# Designing a minibinder for a TFIIS N-terminal domain-containing protein

The target is a TFIIS N-terminal domain-containing protein from Streblomastix strix.

Target sequence: MKIPDQFRSQVIEQLKLLSEDQSNINILLSSIALARLSECKENHTDIVSGNFPNIFRKLISSDYLRIIDQGMMLALNLLHLGTDETRIIVKEGVPSYVVVGLLQNRDKRIALTAQLLDQWLLAIS

Starting binder sequence: KKFKKQLKKAKKAIMKIFKPFADYISEEEFSDIMKEVEDLIDSDIDDEEEILDKLADIMNKFLDLLAQ

Structure prediction before any mutation:
């Protein structure tokens, strides 16, 4: 999703701050927005800057399937469309044990999405 | 009521995120979506999953206003 260039950094920084909240309501809102913004390559630098690895780990480690799903969609967009630098940042934010757990998730859609994520992460040197 | 404090915090966050776009989006459309947020705050819903579903729909409506 493309947004006006003059607002890009401000919007993305506010969403990343919202992801650090204790409330699953706020975490879900930010995860939805970040996943949609990651569809546009011009947003990637702002998304993956700073504390993104911590934010990403929090999303994919959530107790809530909706938040996990948005975190994986965010990662897949960054891996599919991103630069090599972006791909390395995404890989560094993913603990291996989290991916293993997602591959074994009872929710079939989550487990299948995790297989695609795992394939991308293994391909990165 | 159970989620009222969290929803008010979410409302403030939404206002802060979308305020910079005030000149680029319809005030009427923005106000209509904010009314959905207010109605959710004033609701007696205490099922977290239902709250999350409604907020997901609301957030996507705000994002659709920003999309180019």
């Amino acid at each position: 999703m493309k947004i006006p260039d003059q607002f890009r950094s401000q919007v993305i920084e506010q969403l990343k701050l919202l992801s650090e909240d204790q409330s699953n309501i706020n975490i879900l809102l930010s995860s939805i927005a970040l996943a949609r913004l990651s569809e546009c390559k011009e947003n990637h630098t702002d998304i993956v800057s700073g504390n993104f690895p911590n934010i990403f780990r929090k999303l994919i480690s959530s107790d809530y399937l909706r938040i996990i799903d948005q975190g994986m969609m965010l990662a897949l967009n960054l891996l599919h469309l991103g630069t090599d630098e972006t791909r390395i940042i995404v890989k560094e934010g993913v603990p291996s044990y989290v991916v293993v757990g997602l591959l074994q998730n009872r929710d079939k859609r989550i487990a299948l999405t995790a297989q695609l994520l795992d394939q991308w992460l293994l391909a990165i040197s | 009521k159970k989620f009222k404090k969290q929803l008010k915090k979410a409302k403030k966050a939404i206002m802060k995120i979308f305020k910079p776009f005030a000149d680029y989006i319809s005030e009427e459309e923005f106000s209509d979506i904010m009314k959905e947020v207010e109605d959710l705050i004033d609701s007696d819903i205490d099922d977290e999953e239902e709250i999350l579903d409604k907020l997901a729909d609301i957030m996507n409506k705000f994002l659709d206003l920003l999309a180019q």

All structures and binding effects here are computed predictions, not experimental measurements.

## The first helix and its flanking loops

Problem 1. Will the target be bound less tightly after P20I?

Solution. No, it is predicted to be bound more tightly. In the binder's first helix, P20 contacts only target F7, whereas isoleucine reaches F7, Q10 and V11. The branched hydrophobic side chain probably covers this patch better, and it restores a backbone NH that proline lacks. Elsewhere, binder A10 gains a backbone hydrogen bond to target N26, while binder M59 loses target I32. This design becomes the baseline.

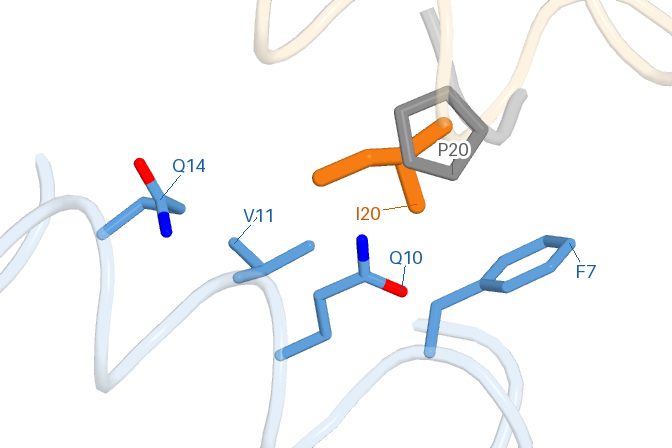
P20I beside target F7, Q10, V11 and Q14, with the old side chain in gray, the new one in orange and target residues in blue. Only one of the repeated predictions is pictured each time, with dashes for its possible hydrogen bonds; only those that persist from model to model count as bonds in the text.

Problem 2. Can I order K1N without worrying about losing binding?

Solution. Yes, predicted binding holds steady. Neither lysine nor asparagine makes a lasting target contact from the binder's N-terminus, so the charge there seems to matter little. The baseline is unchanged.

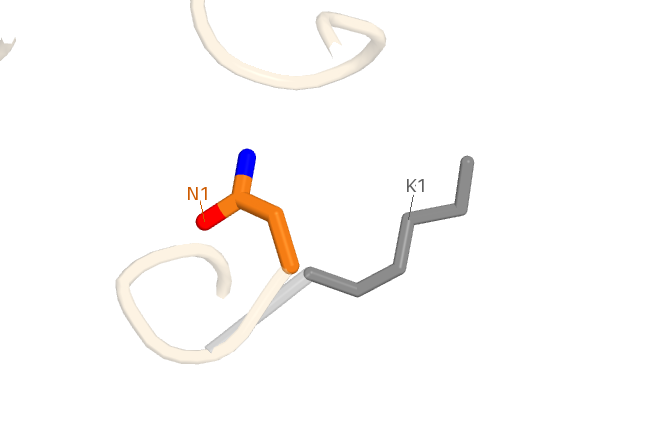
K1N, with no target residue close enough to be drawn.

Problem 3. I'm tempted to drop D23N from the panel. Would that mean missing a better binder?

Solution. No, drop it; predicted binding declines sharply. D23, in the loop after the first helix, has no stable target contact. Asparagine touches target F7, but the binder shifts position. Binder I14 and I17 gain hydrophobic contacts, while binder K9 loses its salt bridge to target D21 and binder Q6 leaves target I25. The aspartate may help shape the loop, though the contacts do not establish that.

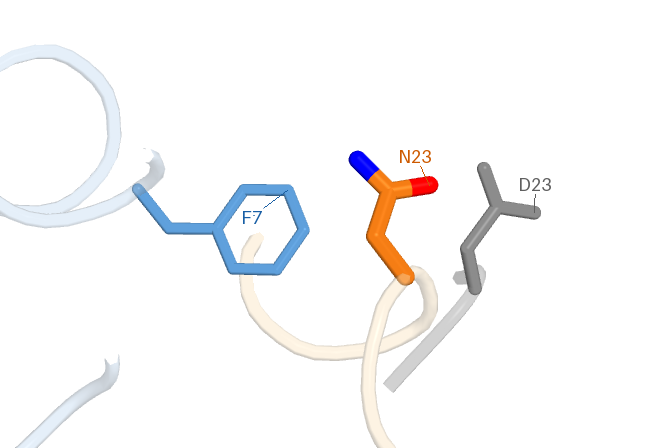
D23N near target F7, with the old binder laid onto the new pose.

## The third helix

Problem 4. Can N60E be regarded as beneficial for engagement of the target?

Solution. No, it is predicted to be detrimental. Binder N60 forms hydrogen bonds with target R36, one involving backbone. Glutamate replaces them with a salt bridge to R36 and rests against target I32. Opposite charges attract, but the longer side chain may fit less well, and the bridge from binder K9 to target D21 is lost again.

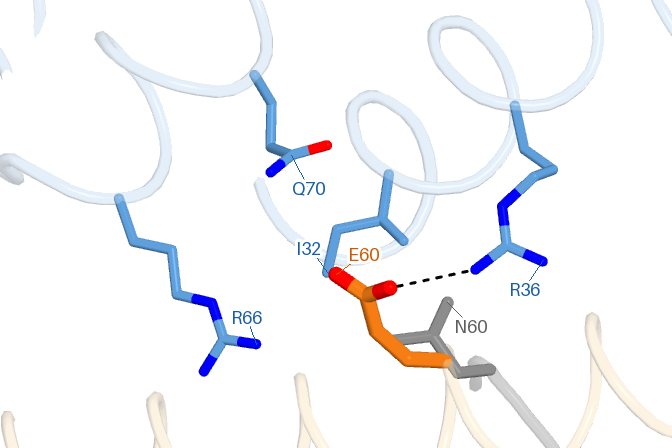
N60E with target I32, R36, R66 and Q70.

Problem 5. Will the target be bound less tightly after L65I?

Solution. Yes, less tightly, according to the prediction. Neither residue holds a target contact here, near the end of the third helix. Binder M59 regains target I32, but two backbone hydrogen bonds disappear: binder N60 to target R36, and binder Q68 to target K2. Isoleucine branches closer to the backbone and suits helices less well, which may unsettle this end of the binder.

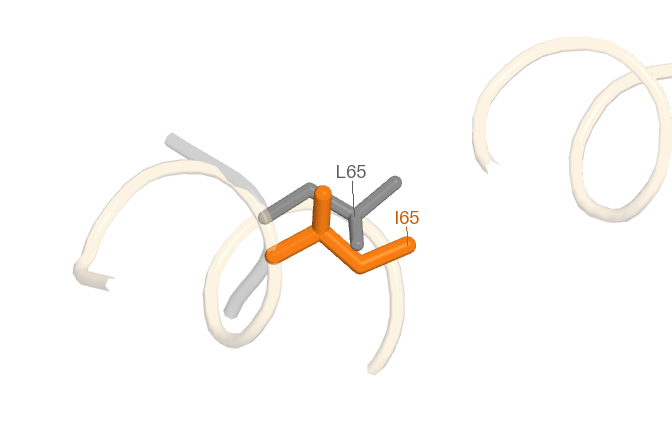
L65I, with no target residue close enough to be drawn.

## The contact faces of both helices

Problem 6. Can I order I20L without worrying about losing binding?

Solution. No, binding is expected to drop. Leucine keeps the contacts that binder I20 makes with target F7 and Q10, but misses V11. The two residues are isomers, so shape is the likely cause. Of the three residues tried here, only isoleucine reaches V11.

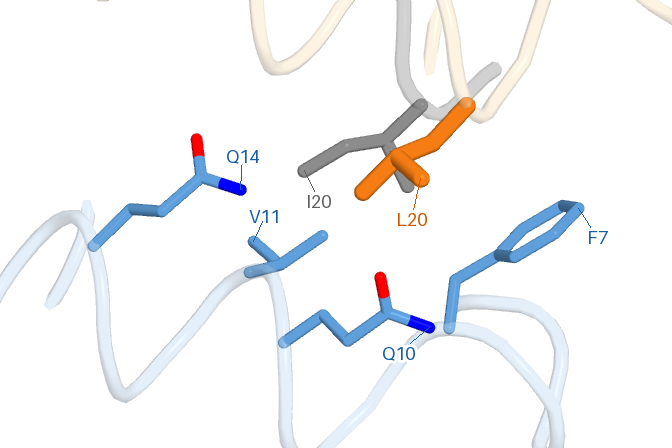
I20L with target F7, Q10, V11 and Q14.

Problem 7. I'm tempted to drop A10S from the panel. Would that mean missing a better binder?

Solution. No, drop it; computed binding declines. In the first helix, binder A10 makes a backbone hydrogen bond with target N26. Serine loses that bond and only grazes target I25. The binder shifts, gaining contacts through its I14 and I17 but breaking the salt bridge to target D21. Even an added hydroxyl may be awkward at this close approach.

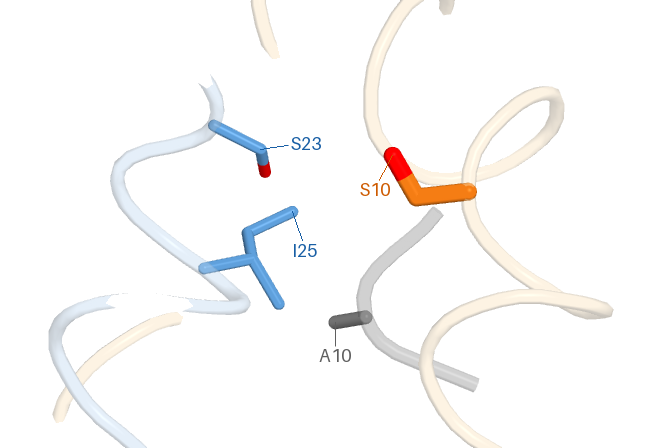
A10S near target S23 and I25, with the old binder laid onto the new pose.

Problem 8. Can A56L be regarded as beneficial for engagement of the target?

Solution. No, the prediction marks it as detrimental. From the third helix, A56 just brushes target L28 and I32. Leucine sits firmly against I32, as does binder M59, but binder N60 loses its backbone hydrogen bond to target R36. What looks like a gap to fill may be too small for leucine.

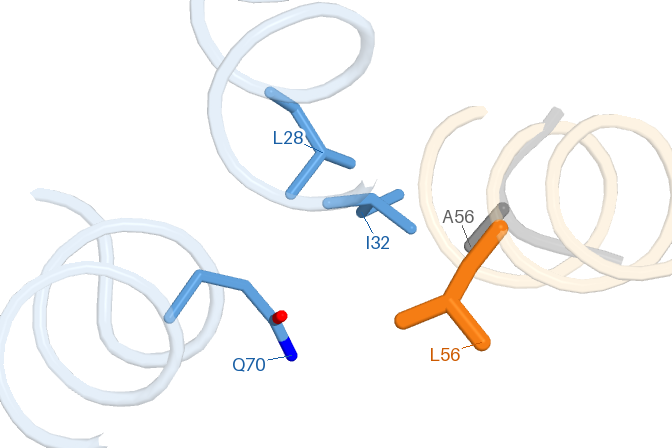
A56L with target L28, I32 and Q70.

Problem 9. Will the target be bound less tightly after D53W?

Solution. Yes, it is predicted to be bound far less tightly. D53, on the binder's third helix, forms a salt bridge with target R66. Tryptophan has no charge to offer the arginine and finds no lasting contact of its own. No other contact change stands out, so the lost charge pair is the likely cause.

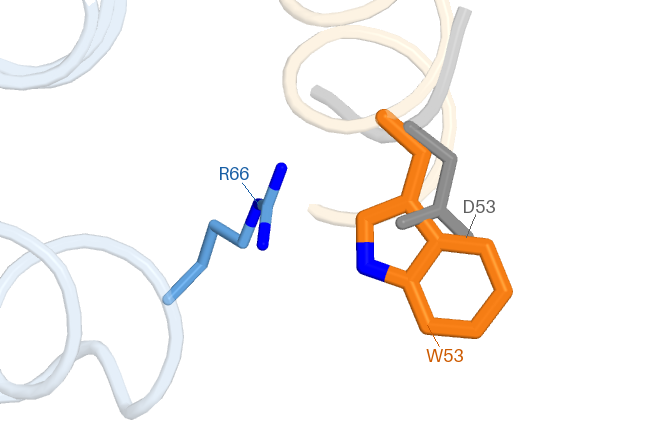
D53W beside target R66.

Problem 10. Can I order K9R without worrying about losing binding?

Solution. No, a steep drop in binding is predicted. K9, in the first helix, lies against target D21 and forms a salt bridge with it. Arginine keeps the charge but holds no target contact. Binder I17 and I20 gain contacts, while binder A10 loses its bond to target N26. The site seems to need lysine's slimmer shape as well as its charge.

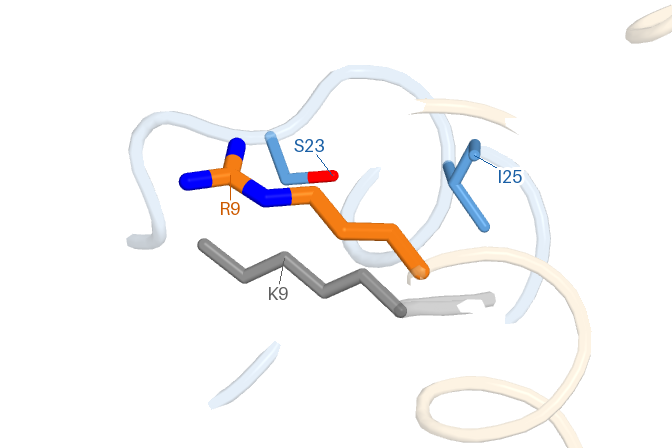
K9R near target S23 and I25, with the old binder laid onto the new pose.

## The third helix and the C-terminal tail

Problem 11. I'm tempted to drop L55Y from the panel. Would that mean missing a better binder?

Solution. No, drop it; modelled binding falls substantially. Binder L55 nestles against target I25 and L29, and tyrosine touches both as well. However, binder F3 loses target I25 and binder A10 loses its bond to target N26. The ring may push the neighbouring first helix out of place.

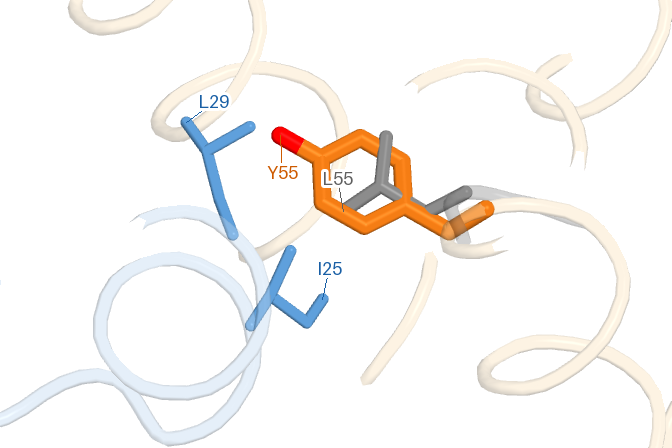
L55Y with target I25 and L29.

Problem 12. Can L63F be regarded as beneficial for engagement of the target?

Solution. No, it is predicted to be strongly detrimental. Leucine and phenylalanine both contact target M1, I32, A33 and R36. New contacts appear through binder A10, F21 and A56, but binder Q6 leaves target I25 and the salt bridge to target D21 breaks. A larger residue in this pocket probably changes how the whole binder sits.

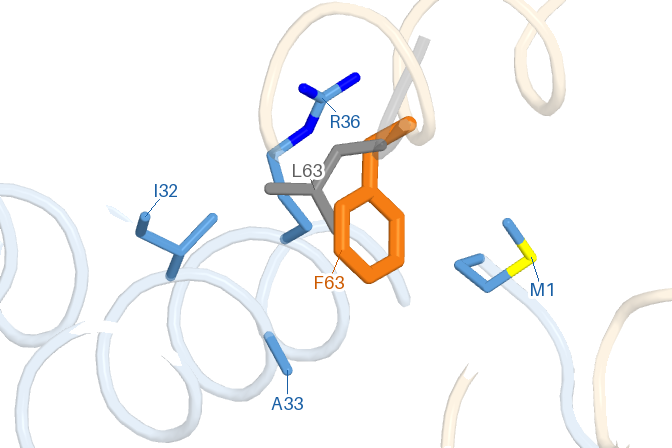
L63F with target M1, I32, A33 and R36, with the old binder laid onto the new pose.

Problem 13. Will the target be bound less tightly after L55F?

Solution. Yes, far less tightly in the model. Like leucine and tyrosine, phenylalanine touches target I25 and L29. Despite some new contacts along the first helix, binder F3 and Q6 lose target I25, and binder K9 no longer rests on target D21. Both aromatic substitutions fare poorly, which points to the ring's bulk more than tyrosine's hydroxyl.

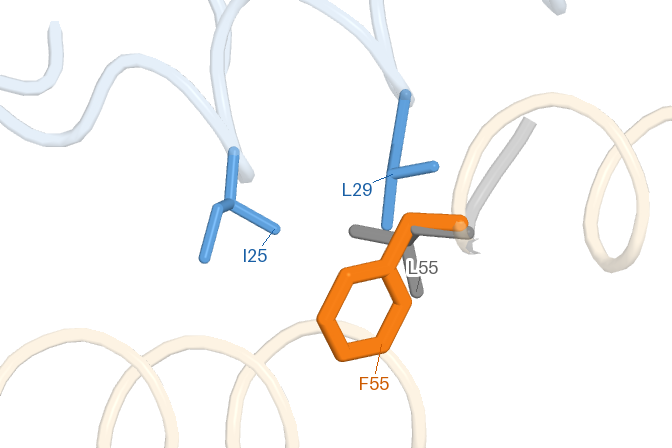
L55F with target I25 and L29.

Problem 14. Can I order Q68S without worrying about losing binding?

Solution. No, binding is expected to drop markedly. The binder's C-terminal Q68 lies along target K2, I3 and P4, with a hydrogen bond between its backbone and that of K2. Serine keeps none of this, and distant contacts with target I25 and D21 are also lost. Serine has the same backbone, so glutamine's longer side chain probably holds the tail where that bond can form.

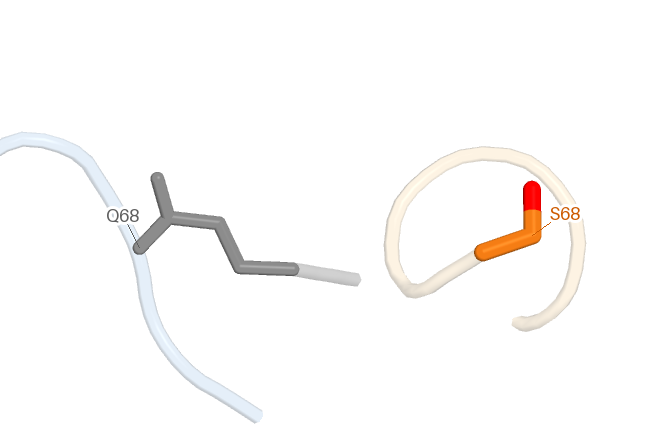
Q68S, with the old binder laid onto the new pose and no target residue close enough to be drawn.

## Side chains along the first and third helices

Problem 15. I'm tempted to drop F18G from the panel. Would that mean missing a better binder?

Solution. Yes, keep it; it is predicted to bind better. Neither phenylalanine nor glycine makes a stable target contact from this first-helix position, and the one new contact is between binder K9 and target N26. That hardly explains the result. Glycine usually destabilizes helices, but removing the ring may let this one settle differently. This design, carrying P20I and F18G, becomes the baseline.

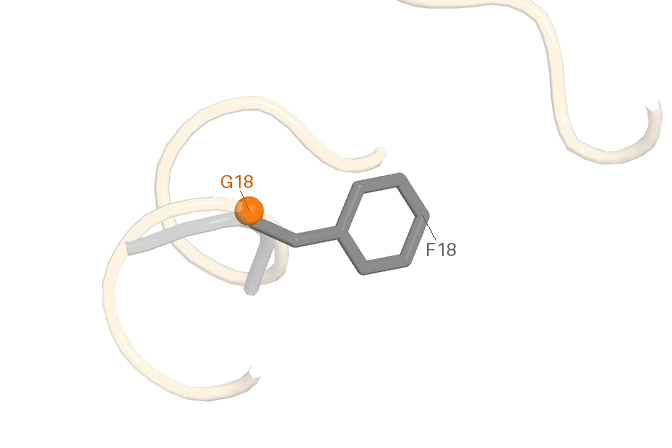
F18G, with no target residue close enough to be drawn.

Problem 16. Can M59A be regarded as beneficial for engagement of the target?

Solution. No, it is predicted to be inconsequential. In the third helix, methionine contacts target L29, whereas alanine contacts I32. Binder L55 also loses target L29, and binder E48 loses its hydrogen bond and packing with target Y64. These contacts appear dispensable in this setting. The baseline keeps M59.

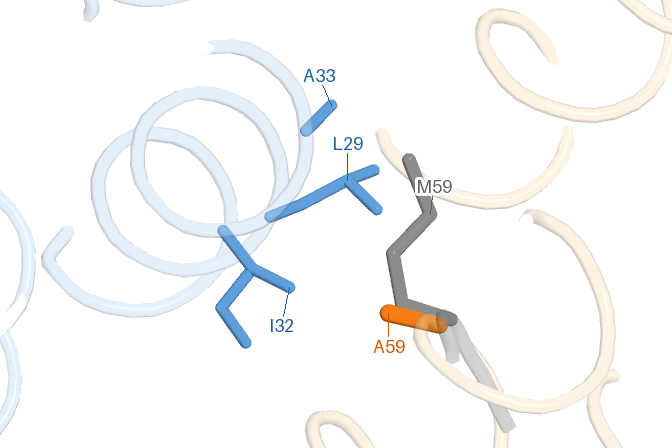
M59A with target L29, I32 and A33.

Problem 17. Will the target be bound less tightly after A10V?

Solution. Yes, the computed binding is much weaker. Valine touches target I25, N26 and L29, but loses alanine's backbone hydrogen bond to N26. Binder Q6 also loses its bond to N26, and binder K9 no longer lies against target D21 or N26. Together with A10S, this suggests room for little more than a methyl group.

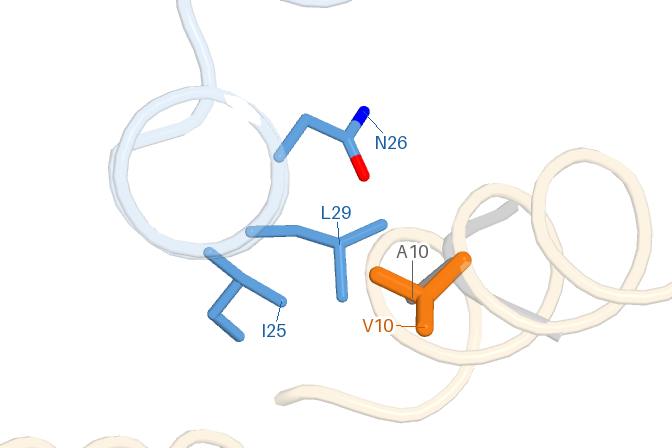
A10V with target I25, N26 and L29.

## The overall best design and what the target wants

The best design carries P20I and F18G. It is predicted to bind far better than the starting binder, and its interface is modelled with confidence.

Final binder sequence: KKFKKQLKKAKKAIMKIGKIFADYISEEEFSDIMKEVEDLIDSDIDDEEEILDKLADIMNKFLDLLAQ

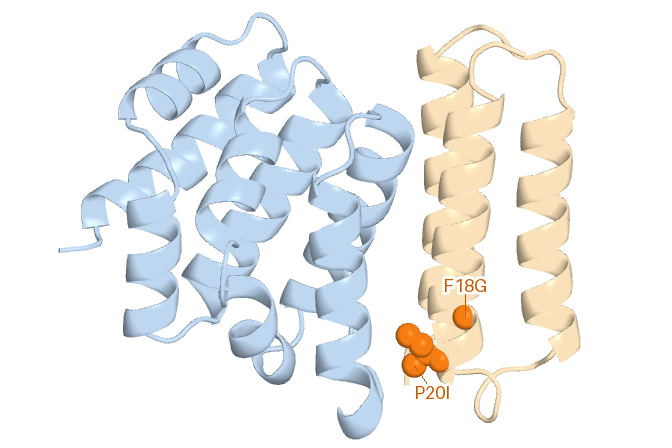
The whole final complex, with the target in pale blue, the binder in pale orange and the side chains that differ from the start as orange spheres.

The predictions favor closely fitted aliphatic side chains at three binder positions: I20 against target F7, Q10 and V11; L55 against target I25 and L29; and L63 among target M1, I32, A33 and R36. Binder F3, L7, I51 and L52 also surround target I25, and binder F21 covers target I3, P4, F7 and V11, though none of these is varied here. Alanine is favored at binder positions 10 and 56.

Among polar contacts, the predictions favor binder K9 for target D21, binder D53 for target R66, binder N60 for target R36, and binder Q68 along the target's N-terminus. Binder D64, also unvaried, adds a salt bridge to target R36. Away from direct contact, the binder is predicted to do better with G18, D23 and L65 than with the alternatives tried, while positions 1 and 59 each tolerate a substitution.

The predictions argue against aromatic rings at binder positions 55 and 63, extra bulk at 10 and 56, loss of the acid at 53, and a short side chain at 68. They also warn against assuming that similar residues are interchangeable, since K9R, I20L, D23N and L65I all lower predicted binding.